Changes to a nanobody against a Bathyarchaeota glutaredoxin domain

The target was a glutaredoxin domain-containing protein from Candidatus Bathyarchaeota: MKSGPRVYTLPDCPLCDSLKGWLRARGIEFEERPFDTEAQLDLIMRNVFGNPPVLEAESRVAPSEELFPGEVLDEERVMEVLRAEEA

The starting nanobody, numbered sequentially along its chain, was: QVQLVESGGGLVQAGGSLRLSCAASGSLSLILGMGWYRQAPGKERELVAAINIFGRLDYADSVKGRFTISRDNAKNTVYLQMNSLKPEDTAVYYCNFVTFNPRNPPRLFKQYWGKGTPVTVSS

Here is the predicted structure of the unmutated complex.
């Protein structure tokens, strides 16, 4: 059984708030997880070195650098990651 | 302040080999990972190979068994040995270093990119 998409966030993170708001406005459910030391180490071990927010699906993970090119949300890229969760 | 300098690219016949090198100049924080990416005309930049501080390797499926990433930590240098080259390997190859900078959350990681070294594989 696949779990839903996960969003790793930190406090005082405007891009985190932006992604969460965008997802919620579209009724997309997600599990929010803290971008704490355990999360950081797990992602580093998988060669994922991006800053929060990090959107994780079953077969795809995308950090803020991928989701927010130029600090503007790339909606198509978000949907691409979400489609990987369904695959 | 920090520059990544790639070398070793060029023109090679299919079946040939090239060895890319990338060295960091300047002062770097803790390096968590190093890697090689490539971008062919009209395509998005894609991961070729990566190695992290724990020694874990990640390769694109298209290069497994042909390419080998390695590093020299004393020289802050990463290498890509490219064997059995194919025309579809033609691209600009970029090296990437990632450092850990915990004093500026939420920006905990900083990426450094080389300017790229062209590789052309003729048939």
């Amino acid at each position: 059984m696949k779990s839903g998409p996960r969003v790793y966030t930190l406090p005082d993170c405007p891009l985190c708030d932006s992604l969460k708001g965008w997802l919620r406005a579209r009724g997309i459910e997600f599990e929010e997880r803290p971008f704490d030391t355990e999360a950081q180490l797990d992602l580093i071990m998988r060669n994922v070195f991006g800053n929060p927010p990090v959107l994780e699906a079953e077969s795809r993970v995308a950090p803020s650098e991928e989701l927010f090119p130029g600090e503007v949300l790339d909606e198509e890229r978000v949907m691409e990651v979400l489609r990987a969760e369904e695959a | 302040q920090v520059q990544l300098v790639e070398s070793g690219g060029g023109l090679v016949q299919a079946g040939g080999s090239l060895r890319l090198s990338c060295a960091a100049s300047g002062s770097l924080s803790l390096i968590l990972g190093m890697g090689w990416y490539r971008q062919a005309p009209g395509k998005e930049r894609e991961l070729v190979a990566a190695i992290n501080i724990f020694g874990r390797l990640d390769y694109a499926d298209s290069v497994k068994g042909r390419f080998t990433i390695s590093r020299d930590n004393a020289k802050n240098t990463v290498y890509l040995q490219m064997n059995s080259l194919k025309p579809e390997d033609t691209a600009v190859y970029y090296c990437n270093f990632v450092t850990f900078n915990p004093r500026n959350p939420p920006r905990l990681f900083k990426q450094y990119w080389g300017k790229g070294t062209p590789v052309t594989v003729s048939s």

All structures and binding effects described here were computed, and none was measured.

The first mutant, D58H, was predicted to bind worse than the starting design. Asp58, in the nanobody's CDR2 loop, had rested against the target's Asn47. With the larger histidine there, the model could not place the nanobody reliably, so the cause was unclear. Asp58 stayed.

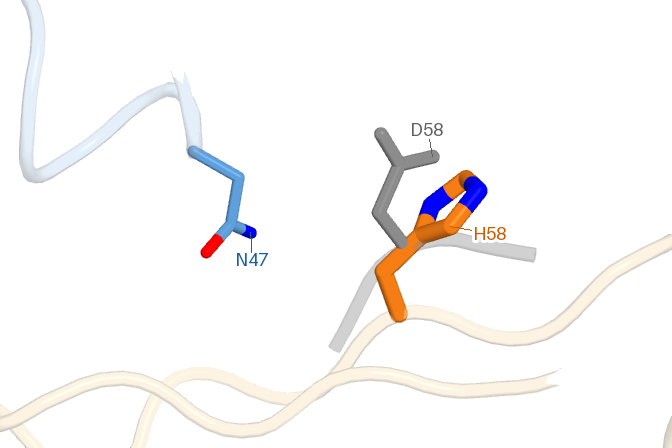
D58H beside the target's Asn47, with the old side chain in gray, the new one in orange and target residues in blue. Each close-up shows one of several predicted models, with close polar atoms joined by dashes; the text counts only contacts that most of the models share.

R107L, in CDR3, also scored below the starting design. Arg107 had only grazed the target's Asn51, and the mutant gave no dependable binding pose. So light a contact did not explain the result, and the arginine was kept.

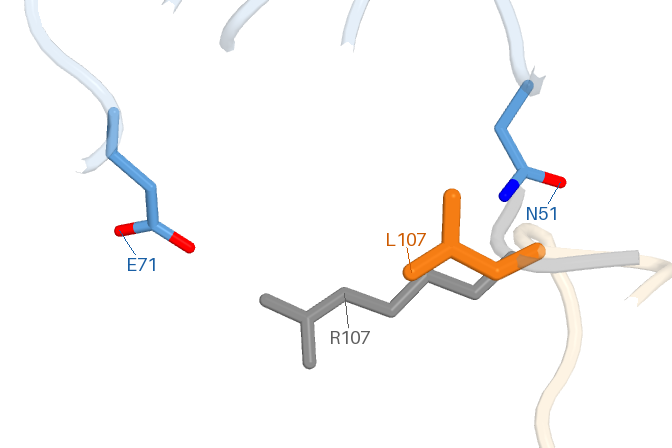
R107L laid onto the earlier design's pose, with the target's Asn51 and Glu71.

R56I+F109R increased predicted affinity and became the best design so far. In CDR2, Arg56 had merely brushed the target's Met45 and Asn47, whereas Ile56 lay against Met45 and hydrogen-bonded to Asn47 through its backbone. In CDR3, Phe109 had nestled among the target's Phe35, Ile44, Phe49, Gly50 and Asn51. Arg109 kept most of that packing and the backbone bond to Asn51, adding hydrogen bonds to Gln40 and the Phe49 backbone. Arginine can do both jobs because it has a long hydrocarbon stem and a polar tip.

Elsewhere, the nanobody's Arg107 engaged the target's Asn51 and Ser64, while its Leu32 left Phe49. Since the changes came together, neither could take the credit alone.

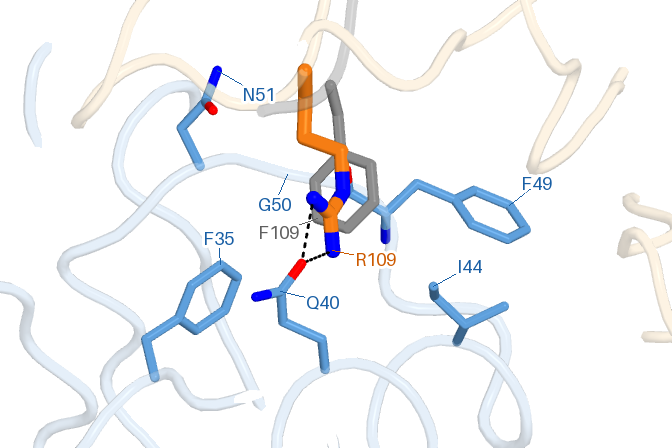
F109R among the target's Phe35, Gln40, Ile44, Phe49, Gly50 and Asn51.

Adding L108I in CDR3 was expected to enhance affinity further, and it was carried forward. Leu108 had touched the target's Leu10 and Phe35, with a backbone hydrogen bond to Asn51. Isoleucine kept the Phe35 contact and the bond but lost Leu10, so the contacts did not account for the gain. Branching close to the backbone may have helped hold the loop in shape.

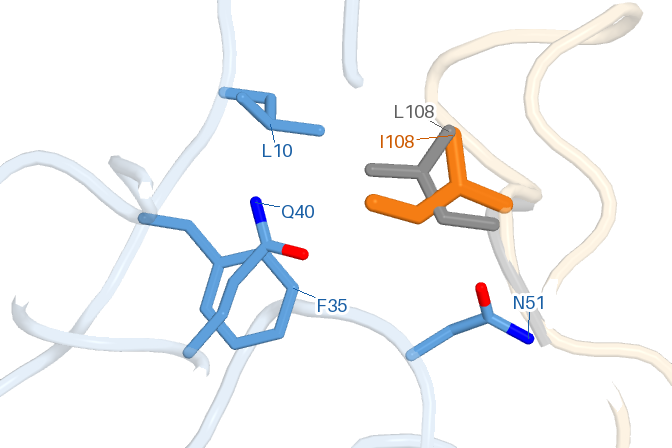
L108I with the target's Leu10, Phe35, Gln40 and Asn51.

R107N+R109K scored far below the best design so far. In that design, Arg107 lay against the target's Asn51, hydrogen-bonded to Ser64 and the Pro52 backbone, and formed a salt bridge with Glu65. Asparagine is shorter and uncharged, while lysine keeps Arg109's charge but lacks its flat, hydrogen-bonding head. No reliable pose emerged, and the loss could not be assigned to either change.

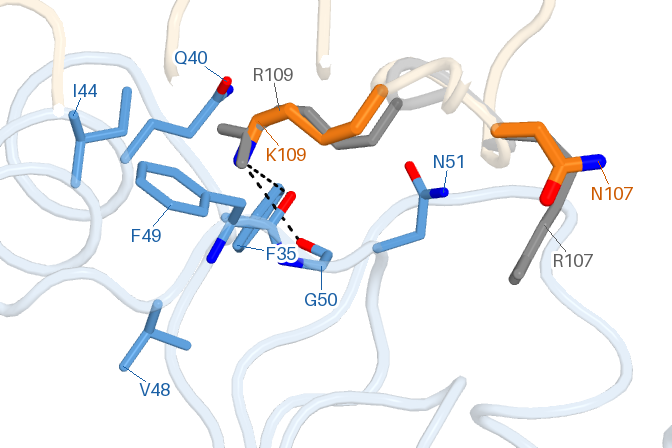
R109K and R107N, with the target's Phe35, Gln40, Ile44 and Val48 through Asn51.

With R109N, predicted affinity decreased sharply. Asn109 still hydrogen-bonded to the target's Gln40, Phe49 and Asn51, and added a bond to the Gly50 backbone, but all of arginine's packing was gone. The nanobody's Arg107 also lost its bond to the target's Pro52. Hydrogen bonds apparently could not replace a long side chain lying across this surface.

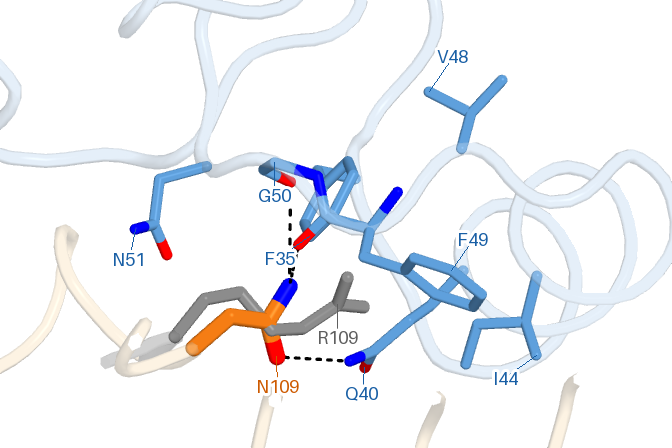
R109N with the target's Phe35, Gln40, Ile44 and Val48 through Asn51.

I108R was much less likely to bind, by the model, than the best design so far. Ile108 had offered a compact nonpolar surface to the target's Phe35, and with arginine the pose became uncertain. A long, charged side chain probably suited this spot less well than leucine or isoleucine did.

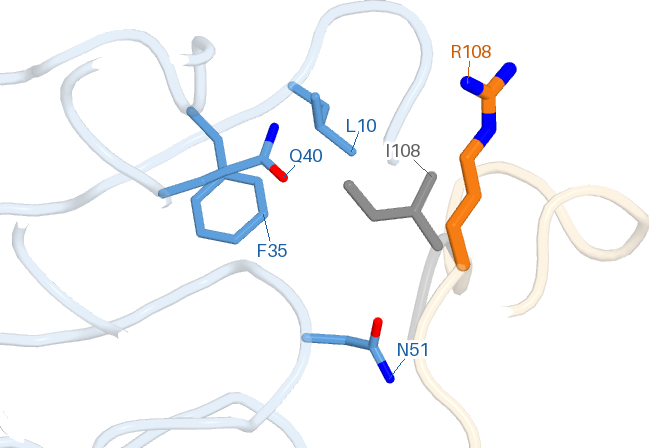
I108R with the target's Leu10, Phe35, Gln40 and Asn51.

Q111K, also in CDR3, was predicted to bind far worse. Gln111 had made only glancing contact with the target's Glu65, and lysine made similarly faint contact with Glu65 and Gly50. No salt bridge appeared despite the opposite charges, and these small differences left the large drop unexplained.

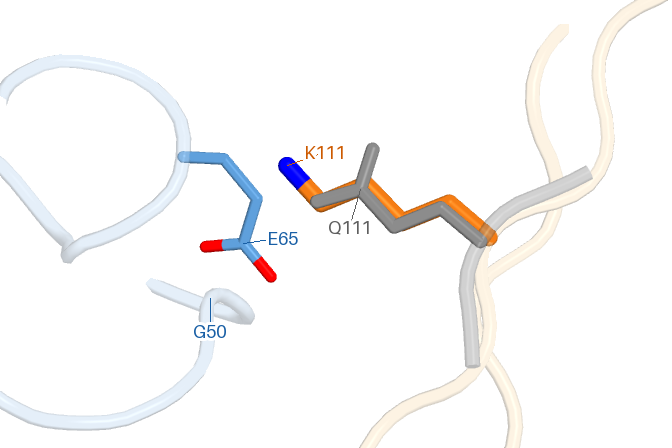
Q111K near the target's Gly50 and Glu65.

The CDR3 pair V98P+F100W was expected to reduce affinity greatly. Val98 had leaned on the target's Phe49, while Phe100 scarcely reached Gln40. The model found no trustworthy placement for the mutant. Proline restricts the backbone and tryptophan adds bulk, so either might have disturbed the loop.

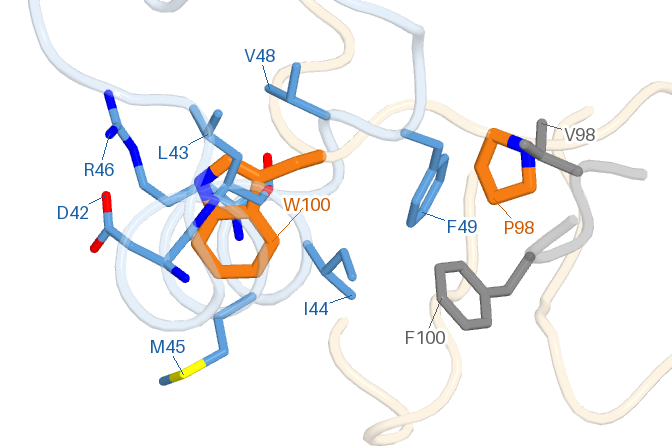
F100W and V98P laid onto the earlier design's pose, with the target's Asp42 through Arg46, Val48 and Phe49.

P106H scored far below the best design so far. Pro106, in CDR3, had sat against the target's Leu10 and Cys13. Histidine instead contacted Asp12 and hydrogen-bonded to its backbone. Meanwhile, the nanobody's Asn52 lost its bond to the target's Met45, and Arg107 lost those to Pro52 and Ser64. This suggested that proline's rigid, nonpolar ring both fitted its site and supported contacts elsewhere.

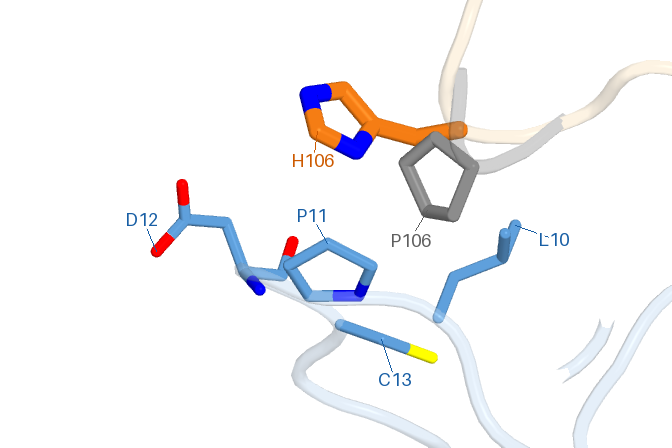
P106H beside the target's Leu10, Pro11, Asp12 and Cys13.

Predicted affinity decreased steeply with R109S. Serine hydrogen-bonded to the target's Asn51 and the Phe49 backbone, but gave up arginine's packing and its bond to Gln40. The neighboring Arg107 also let go of the target's Asn51, Pro52 and Ser64. As with asparagine, a short polar side chain seemed unable to fill the site.

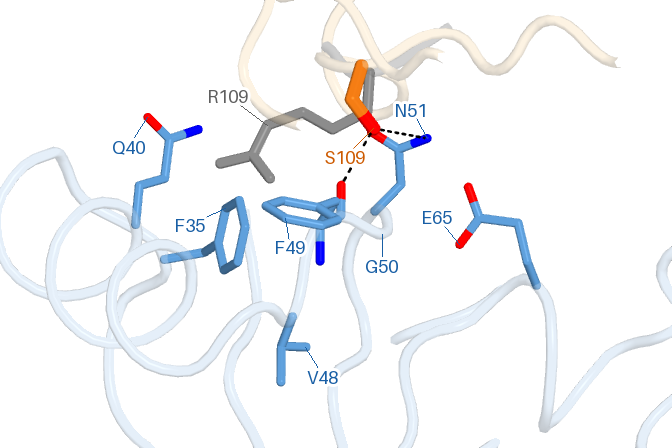
R109S with the target's Phe35, Gln40, Val48 through Asn51, and Glu65.

F54V, in CDR2, was predicted to bind worse. Phe54 had covered Ile44 and Met45 on a target helix, whereas valine reached only Met45. Both side chains are hydrophobic, so the loss likely reflected size, with the broad ring burying more of this nonpolar patch.

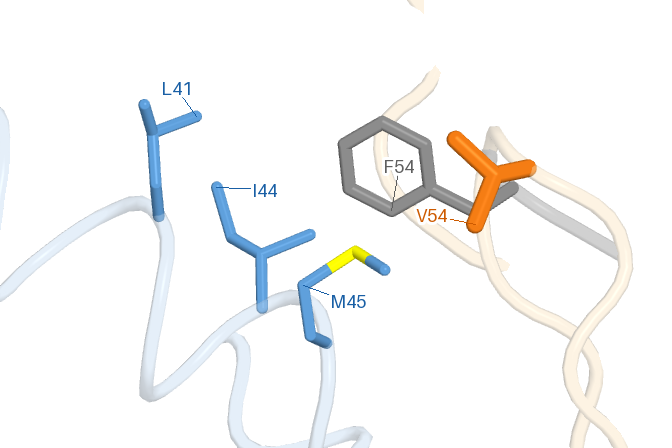
F54V against the target's Leu41, Ile44 and Met45.

A50S made the nanobody more likely to bind, by the model, and gave a new best design so far. Ala50, in CDR2, had hardly touched the target's Asn47. Ser50 hydrogen-bonded to it through both side chain and backbone. A hydroxyl adds little bulk, and it plausibly gave the asparagine another polar partner without crowding it.

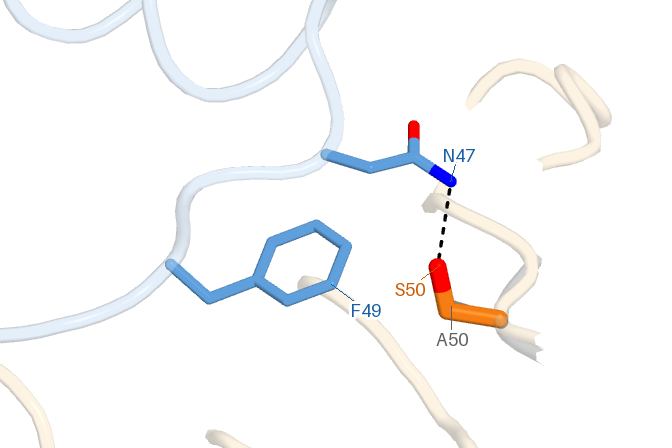
A50S beside the target's Asn47 and Phe49.

P106A was expected to reduce affinity relative to that design. Proline's contacts with the target's Leu10 and Cys13 vanished, and alanine found no lasting replacement. The nanobody's framework Glu44 also came close to the target's like-charged Asp74. Together with the histidine mutant, this pointed to a preference for proline's own shape.

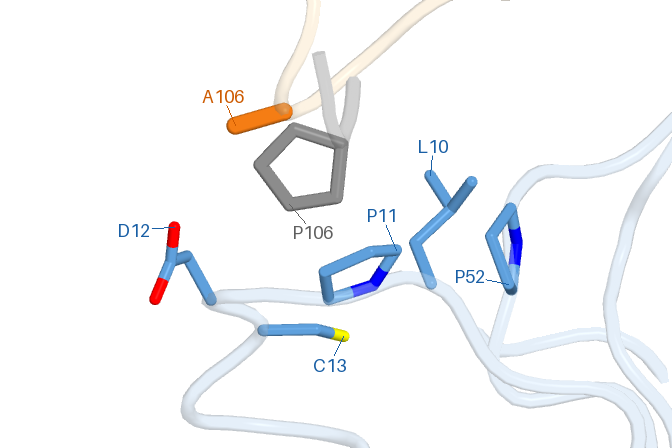
P106A with the target's Leu10 through Cys13 and Pro52.

I56K+R109F was predicted to bind much worse. Lys56 kept the backbone bond to the target's Asn47 but lost the Met45 contact. Phe109 reached Ile44 and Phe49 but could not make arginine's side-chain hydrogen bonds. New contacts from the nanobody's Leu32, Ile108 and Gln111 evidently did not compensate, and its Asp58 left Asn47. The pair roughly reversed R56I+F109R, again without separating the two positions.

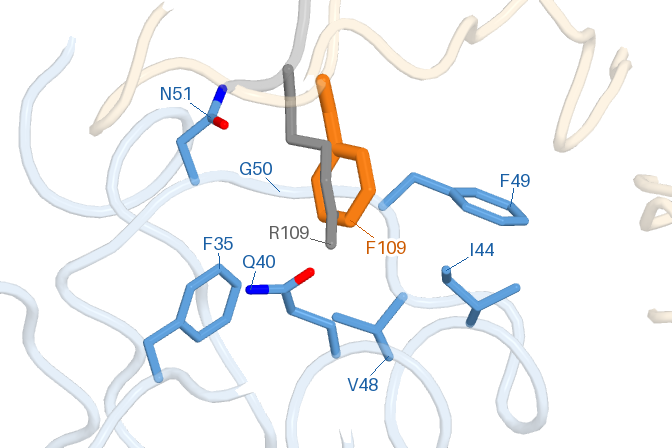
R109F with the target's Phe35, Gln40, Ile44 and Val48 through Asn51.

R107L+R109I brought a large decrease in predicted affinity. Leu107 settled against the target's Asn51, which Arg107 only skimmed in the best design so far, and the nanobody's Leu32 regained Phe49. Ile109 kept its contacts with Gly50 and Asn51 but lost Phe35 and the bonds to Gln40 and Phe49. Since R107L alone had scored below the starting design, both changes may have contributed.

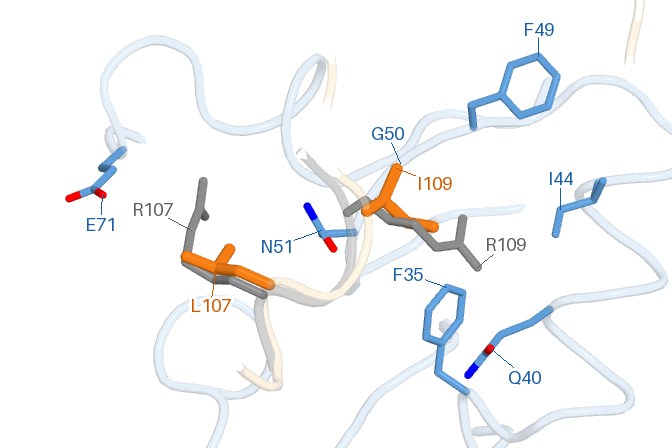
R109I and R107L, with the target's Phe35, Gln40, Ile44, Phe49 through Asn51, and Glu71.

The best design overall carried A50S+R56I+L108I+F109R. It was predicted to bind far better than the starting nanobody, with a confidently modelled interface: QVQLVESGGGLVQAGGSLRLSCAASGSLSLILGMGWYRQAPGKERELVASINIFGILDYADSVKGRFTISRDNAKNTVYLQMNSLKPEDTAVYYCNFVTFNPRNPPRIRKQYWGKGTPVTVSS

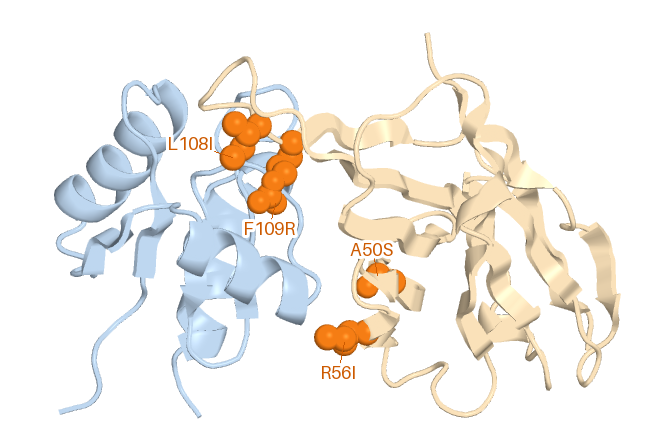
The final complex, with the target in pale blue, the nanobody in pale orange and the changed side chains as orange spheres.

The predictions favored a binder that covered the target's Ile44 and Met45 with nonpolar side chains, here Leu32, Phe54 and Ile56, and met its Asn47 with small polar ones, here Ser50, Asn52 and Asp58. In CDR3, they favored Val98 against the target's Phe49, Pro106 against Leu10 and Cys13, and Ile108 against Phe35. The backbones of Ile108 and Arg109 bonded to the target's Asn51, and position 109 did best with arginine, which combined packing with hydrogen bonds to Gln40 and the Phe49 backbone. At the edge, the nanobody's Glu44 paired with the target's Arg77.

The predictions disfavored short polar side chains at nanobody position 109, positive charge at 108 or 111, valine at 54 and histidine at 58. They also argued against replacing Pro106, or Arg107, even though the latter's modelled contacts came and went.